The target was a Streptomyces protein annotated as containing an IclR-ED domain, and the sequence used may represent just one domain of it. The binding site spanned several of its strands and loops and the edge of a helix.

Target sequence: MSLKRHVRTRVTVVRAGDTTTLVSLEGWYGGVLLAPVDTRIVVAAVGMSRHCLPDTQLWVMARHTARAAEDLDLRGWEPCSLPRAA

The binder was a nanobody (VHH) of 125 residues.

Starting sequence: QVQLVETGGGLVQAGGSLRLSCAASGRTFGLKTMAWFRQAPGTEREFVALIPVIGITLYADSVKGRFVISRDNDKNMAYLQMNSLKSEDTAIYYCGADESRYMPMTSDREFYDYWGQGTQVTVSS

The two are predicted to dock like this:
Amino acid sequence: MSLKRHVRTRVTVVRAGDTTTLVSLEGWYGGVLLAPVDTRIVVAAVGMSRHCLPDTQLWVMARHTARAAEDLDLRGWEPCSLPRAA
Amino acid sequence: QVQLVETGGGLVQAGGSLRLSCAASGRTFGLKTMAWFRQAPGTEREFVALIPVIGITLYADSVKGRFVISRDNDKNMAYLQMNSLKSEDTAIYYCGADESRYMPMTSDREFYDYWGQGTQVTVSS
Repeated sequence: MSLKRHVRTRVTVVRAGDTTTLVSLEGWYGGVLLAPVDTRIVVAAVGMSRHCLPDTQLWVMARHTARAAEDLDLRGWEPCSLPRAA
Repeated sequence: QVQLVETGGGLVQAGGSLRLSCAASGRTFGLKTMAWFRQAPGTEREFVALIPVIGITLYADSVKGRFVISRDNDKNMAYLQMNSLKSEDTAIYYCGADESRYMPMTSDREFYDYWGQGTQVTVSS
């Protein structure tokens, strides 16, 4: 049985700093733990200035069973064009 | 207003131990992540450890296995147990805290809203 697998995850940018952007991941600690991500990665994925990043949403592949943010292994960032159908 | 006060600093010989305390007072509702940073003369303030209300503590690589962060939410306290101290641990240690509905899991000091005045730790060889 796999102990860790990536799941396509909706993320919301909460705060964007010079080097670190904090994101909330849907389904990870109820979205209240903010994972740090290199701001350059998020800017590149969305194609917007970091000053426009807060409240934007993206898709990312994440290991939701991780307890620490560094073990989420976030990859495959994509901008959200439309809300995903449930 | 939130006020943070660090205590427990002092002079200690290399290999020794100290326990730092950070007392939060004032309007402490919503303190979610508490952290320790330190600053030696001529350097920038560097991350040491953080502890969220839930989730896993994080440590700087330079202190892993030697320092232990903990918290007592009922008393609005954070602690830093420092063991196997080295001369390079000499610094002013600052307690930082974030007051938001989120728990930032970051070593970036930009995201901490409140800071204490610091407590000096001096490790002699």

Residues were numbered sequentially along each chain, without an antibody numbering scheme. The target's site took in V14 to L22, Y29 to P36 and R67 to E70. All structures and changes in binding came from computation, not from measurement. Each round was built on, and compared with, the best design so far, called the template.

Round 1 changed I to M at position 56 of the binder, in CDR2, where the isoleucine lay against target R67 and A68. The variant's predicted affinity was similar to the template's. M56 touched the same residues, which suggested that a flexible hydrophobic side chain served about as well here as a branched one. The template stayed as it was.

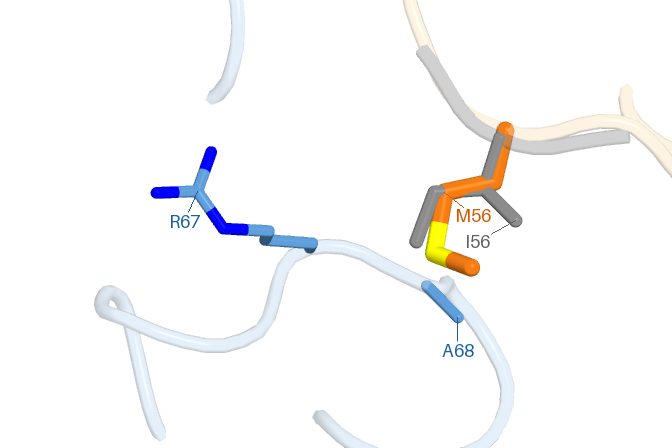
I to M at binder position 56 beside target R67 and A68, with the old side chain in gray, the new one in orange and the target's residues in blue. In every panel, a dashed line is a polar contact in that particular model; the discussion ignores those that don't recur across predictions.

Round 2 changed F to R at position 111, in CDR3. The phenylalanine had rested on target R15, T20 and L22. In silico, this substitution sharply lowered affinity for the target. The variant could not be placed reliably, so its contacts were unknown. Arginine probably suited the spot poorly because it removed a flat nonpolar ring and brought a positive charge toward target R15. It was dropped.

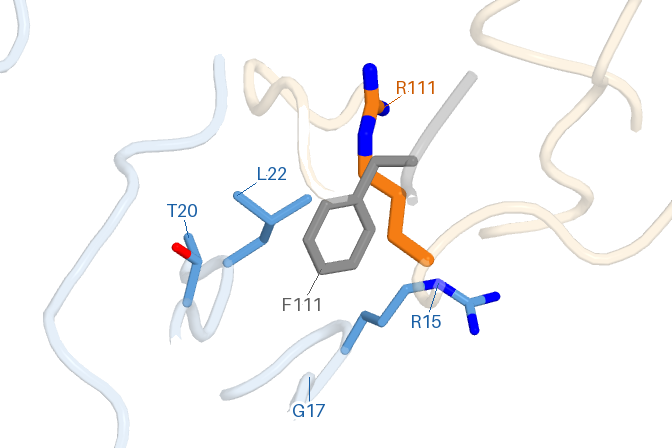
F to R at position 111, with target R15, G17, T20 and L22.

Round 3 changed M to W at position 103 and T to H at position 106, both in CDR3. M103 had touched target V32 and L33 while its backbone hydrogen-bonded to those of V32 and L34, and T106 had touched target L22. Once both substitutions were made, the predicted interaction was severely undermined. No dependable binding mode emerged. Bulky rings may have kept the loop from coming close enough for backbone pairing, though either could have been responsible. Neither was kept.

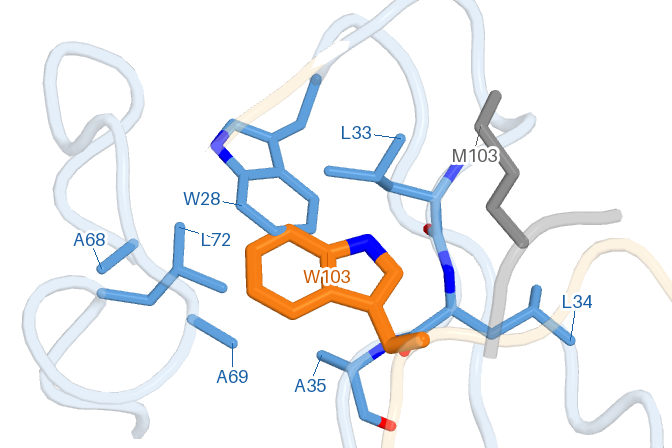
M to W at position 103, overlaid on the template's pose, with nearby target residues including L33, L34, A68 and A69.

Round 4 changed E to Y at position 110 and F to L at position 111. In CDR3, E110 had sat near the like charge of target D18, and F111 had covered target R15, T20 and L22. Predicted affinity for this variant was far lower than for the template. Its placement was uncertain. Any relief of charge repulsion seemed to be outweighed, perhaps because leucine lacked the ring's broad face or because tyrosine fitted poorly. The pair was discarded.

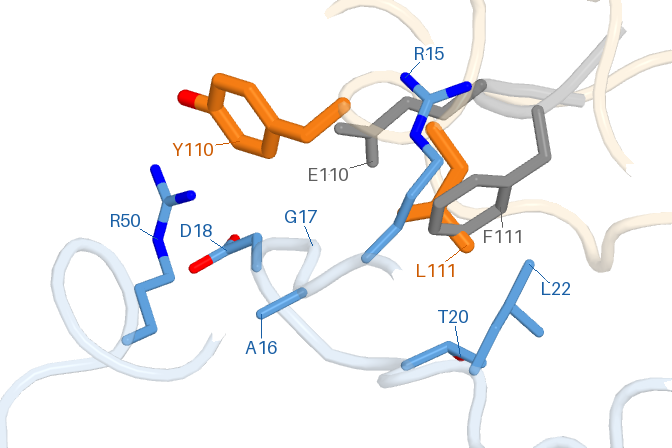
E to Y at position 110 and F to L at position 111, with target residues including R15, D18, T20 and L22.

Round 5 again changed E to Y at position 110, next to target D18, this time with F to W at position 111, over target R15, T20 and L22. In silico, these substitutions greatly reduced affinity. There was no trustworthy complex to inspect. Keeping an aromatic ring at 111 had not been enough: tryptophan may have been too large, or the Y110 shared with round 4 may have harmed both variants. The template was unchanged.

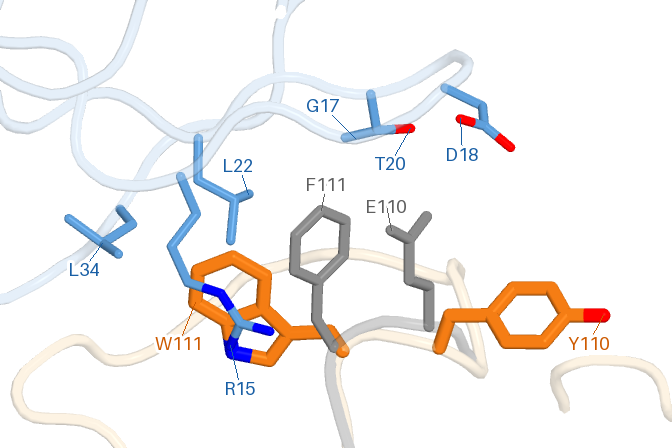
E to Y at position 110 and F to W at position 111, overlaid on the template's pose, with target residues including R15, D18, T20 and L22.

Round 6 changed D to G at position 108 and R to E at position 109, in CDR3. D108 had touched and hydrogen-bonded to target T20, while R109 had no persistent contact with the target. With both in place, the modelled interaction was much weaker. The binder's position could not be settled. Glycine would have removed a hydrogen-bonding side chain and loosened the loop, but the neighboring charge reversal could also have mattered. Both were set aside.

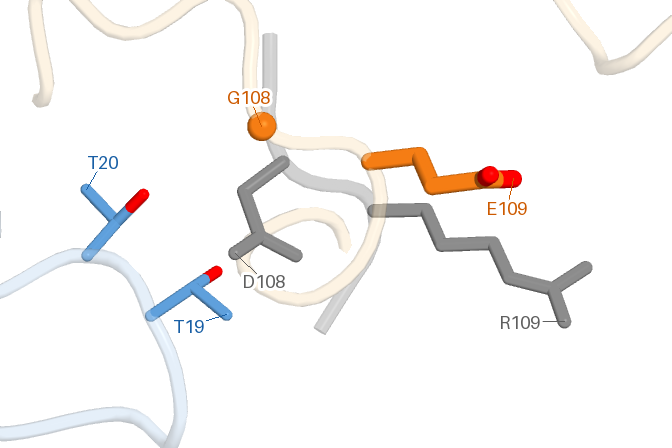
D to G at position 108 and R to E at position 109, with target T19 and T20.

Round 7 changed L to S at position 58, in CDR2, and Y to L at position 102, in CDR3. L58 had made no lasting target contact, and Y102 had lain against target V14, V32 and L34. The variant's predicted affinity was higher than the template's. S58 formed a hydrogen bond to target E70, and the binder's framework residue K64 gained a salt bridge to the same glutamate. L102 kept the tyrosine's partners. A hydroxyl plausibly suited the acidic residue, as leucine did the aliphatic patch, but the credit could not be divided. This variant became the template.

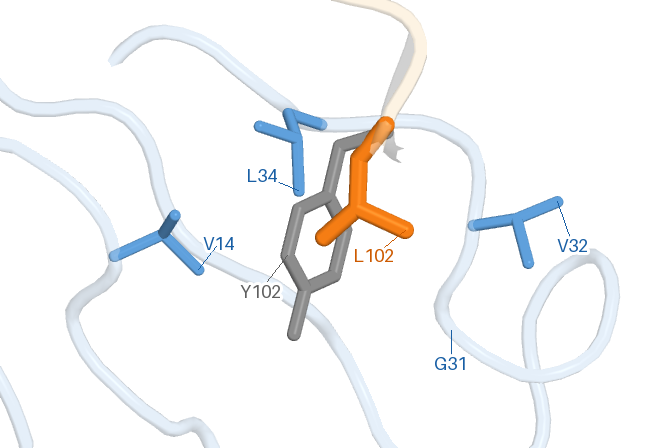
Y to L at position 102, with target V14, G31, V32 and L34.

Round 8 changed P to K at position 52, in CDR2, and L to Q at position 102. P52 had touched target L33, and L102 had met target V14, V32 and L34. In silico, the pair caused a large drop in affinity. No credible pose was found. Each substitution put a charged or polar group against a nonpolar surface, where the cost of shedding water would probably go unrepaid. Neither went forward.

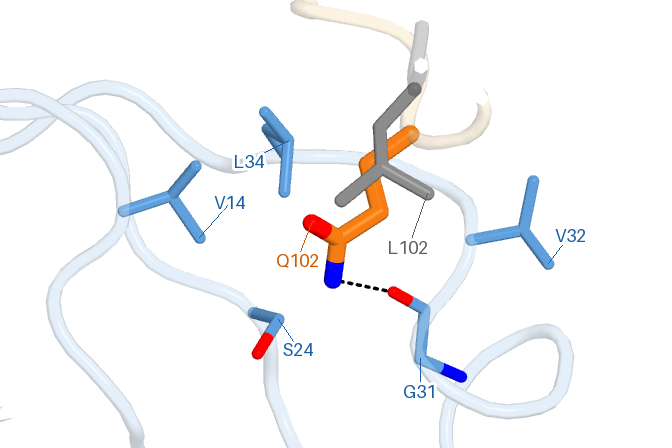
L to Q at position 102, with target V14, S24, G31, V32 and L34.

Round 9 changed S to E at position 58 and E to N at position 110. S58 had hydrogen-bonded to target E70. In this template, E110 hydrogen-bonded to the backbone of target D18, despite their like charges. Once these were made, the computed interaction was badly undermined. The new contacts could not be read with confidence. E58 might have repelled target E70, and the shorter N110 might have missed the D18 backbone. The template was retained.

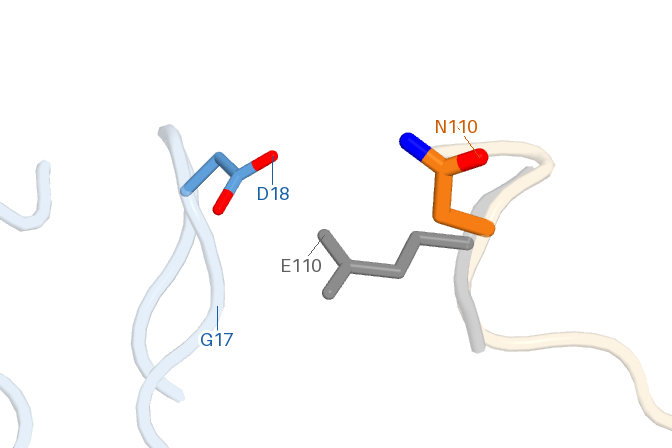
E to N at position 110, overlaid on the template's pose, with target G17 and D18.

Round 10 changed only E to R at position 110, where the glutamate bonded to the backbone of the acidic target D18. The variant's predicted affinity was far lower. It had no reliable pose, even though opposite charges might have been expected to attract. Together with the earlier tyrosine and asparagine variants, this suggested that glutamate's fit and hydrogen bonding mattered more than the nearby like charge. E110 stayed.

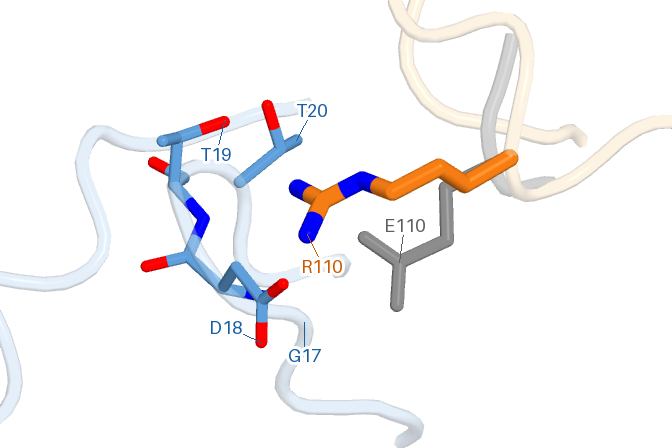
E to R at position 110, overlaid on the template's pose, with target G17, D18, T19 and T20.

Round 11 changed I to F at position 56 and F to Y at position 111. In this template I56 touched target Y29 and A68, and F111 still lay on target R15, T20 and L22. In silico, the substitutions lowered affinity substantially. The complex was too uncertain to interpret. A rigid ring at 56 may have crowded a spot that had accepted methionine, or the added hydroxyl at 111 may have lacked room. Both were dropped.

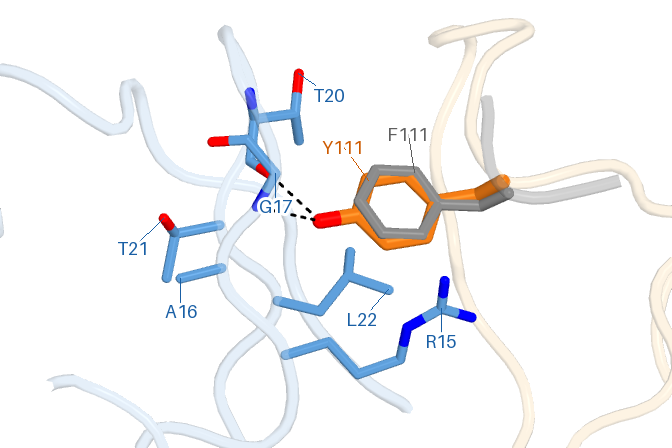
F to Y at position 111, with target residues including R15, G17, T20 and L22.

Round 12 changed G to R at position 30, in CDR1, and L to A at position 102. G30 had no regular contact with the target, whereas L102 touched target V14, V32 and L34. After these substitutions, the predicted interaction was preserved at about the template's level. R30 found no steady partner, and A102 reached only target L34. Full coverage of this patch therefore seemed dispensable, at least alongside R30. The variant was not adopted.

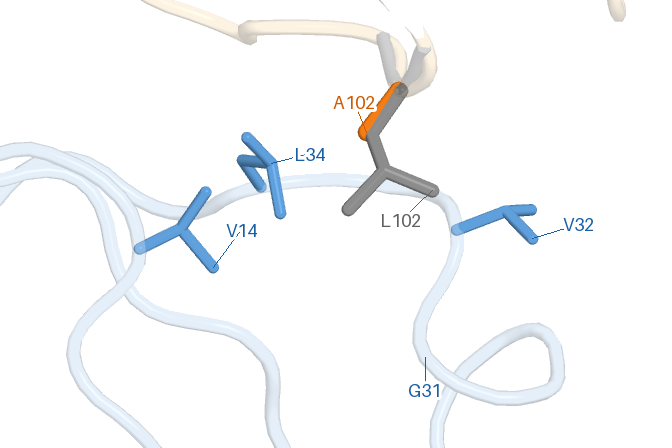
L to A at position 102, with target V14, G31, V32 and L34.

Round 13 changed S to M at position 58, where the serine had hydrogen-bonded to target E70. Predicted affinity for the variant was similar to the template's. M58 made no consistent target contact, so the hydrogen bond had gone at little apparent cost. That argued against the serine's bond as the sole explanation for round 7. S58 remained in the template.

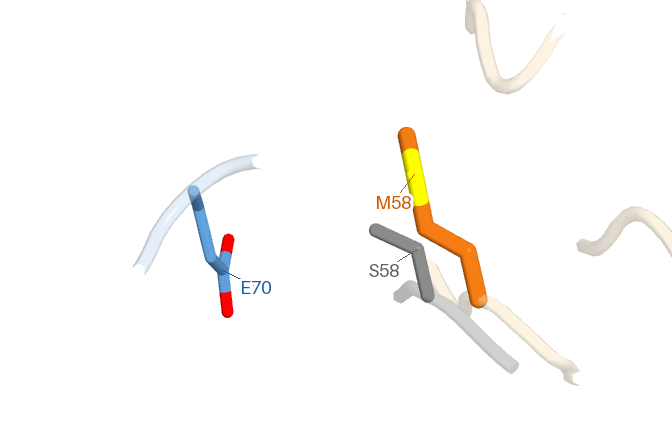
S to M at position 58, with target E70.

Round 14 changed D to Y at position 108 and F to I at position 111. D108 had hydrogen-bonded to target T19 and T20, and F111 had covered target R15, T20 and L22. In silico, affinity fell steeply. No convincing binding arrangement was obtained. Tyrosine probably could not reproduce the compact carboxylate's bonds, nor isoleucine the ring's flat surface, but their effects were not separated. The pair was discarded.

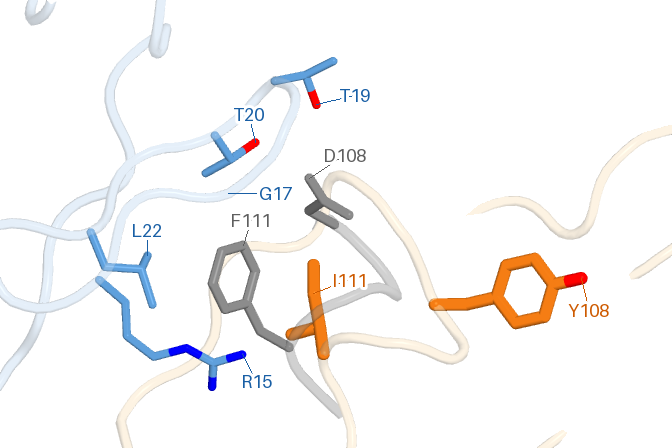
D to Y at position 108 and F to I at position 111, overlaid on the template's pose, with target R15, G17, T19, T20 and L22.

Round 15 changed G to S at position 30 and M to I at position 103. G30 had no stable target contact. M103 had touched target V32 and L33 and paired through its backbone with V32 and L34. Once both were made, the predicted interaction was strengthened. I103 kept the methionine's contacts, and S30 gained none. Meanwhile the binder's P52 lost touch with target L33, and its I54 and I56 with target Y29, so the contacts did not explain the gain. Beta-branched isoleucine favors an extended backbone and may have steadied the pairing, though serine could also have stiffened CDR1. Both substitutions entered the template.

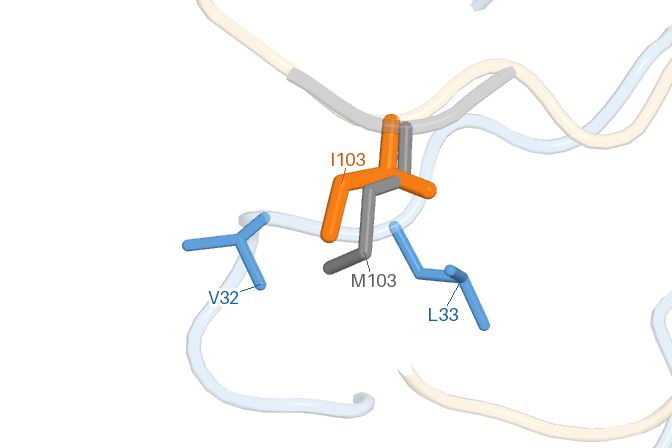
M to I at position 103, with target V32 and L33.

Round 16 changed P to V at position 52, where the proline no longer made steady contact with the target. The variant's predicted affinity was higher than the template's. V52 lay against target L33, the binder's I54 and I56 regained target Y29, and the bond from S58 to target E70, which had lapsed, returned. Valine probably offered a compact nonpolar partner for L33 while freeing the backbone from proline's constraint, letting CDR2 settle. This variant became the template.

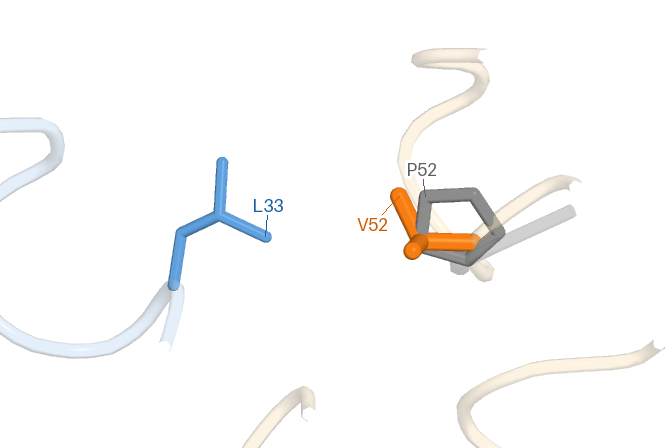
P to V at position 52, with target L33.

The round 16 design was the best overall. It carried G to S at position 30, P to V at 52, L to S at 58, Y to L at 102 and M to I at 103. It was predicted to bind far better than the starting design, although confidence in its modelled interface was only moderate.

Final sequence: QVQLVETGGGLVQAGGSLRLSCAASGRTFSLKTMAWFRQAPGTEREFVALIVVIGITSYADSVKGRFVISRDNDKNMAYLQMNSLKSEDTAIYYCGADESRLIPMTSDREFYDYWGQGTQVTVSS

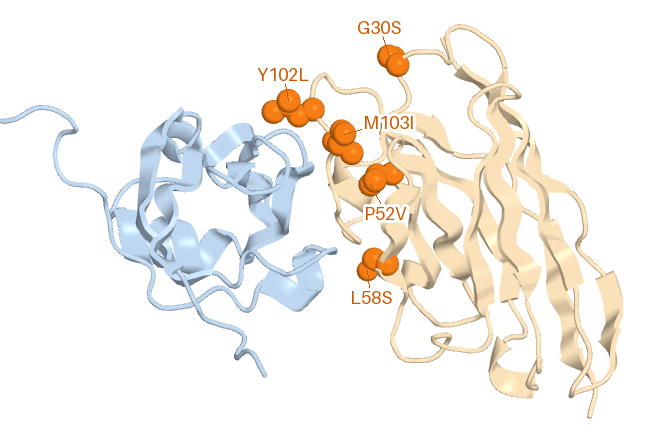
The final complex, with the target in pale blue, the binder in pale orange and the side chains that differ from the start as orange spheres.

Taken together, the predictions favored a binder whose CDR3 paired backbone to backbone with target V32 and L34, through I103 and M105, and laid nonpolar side chains on the surrounding surface. Position 103 did well with isoleucine, and 102 accepted leucine or even alanine, while T106 met target L22 and P36. In CDR2, they favored valine at 52 against target L33, with aliphatic residues at 54 and 56 against target Y29 and, for 56, R67 and A68. S58 and K64 gave target E70 polar partners, although serine was replaceable.

Further along CDR3, the predictions favored keeping D108 for target T19 and T20, E110 for the backbone of target D18, and F111 for target R15, T20 and L22. Every variant that altered one of these fared far worse, but only arginine at 110 and arginine at 111 were tested alone. On the weaker evidence of paired substitutions, the predictions also argued against charged or polar side chains at 52 and 102, large rings at 56, 103 and 106, and an acid facing target E70.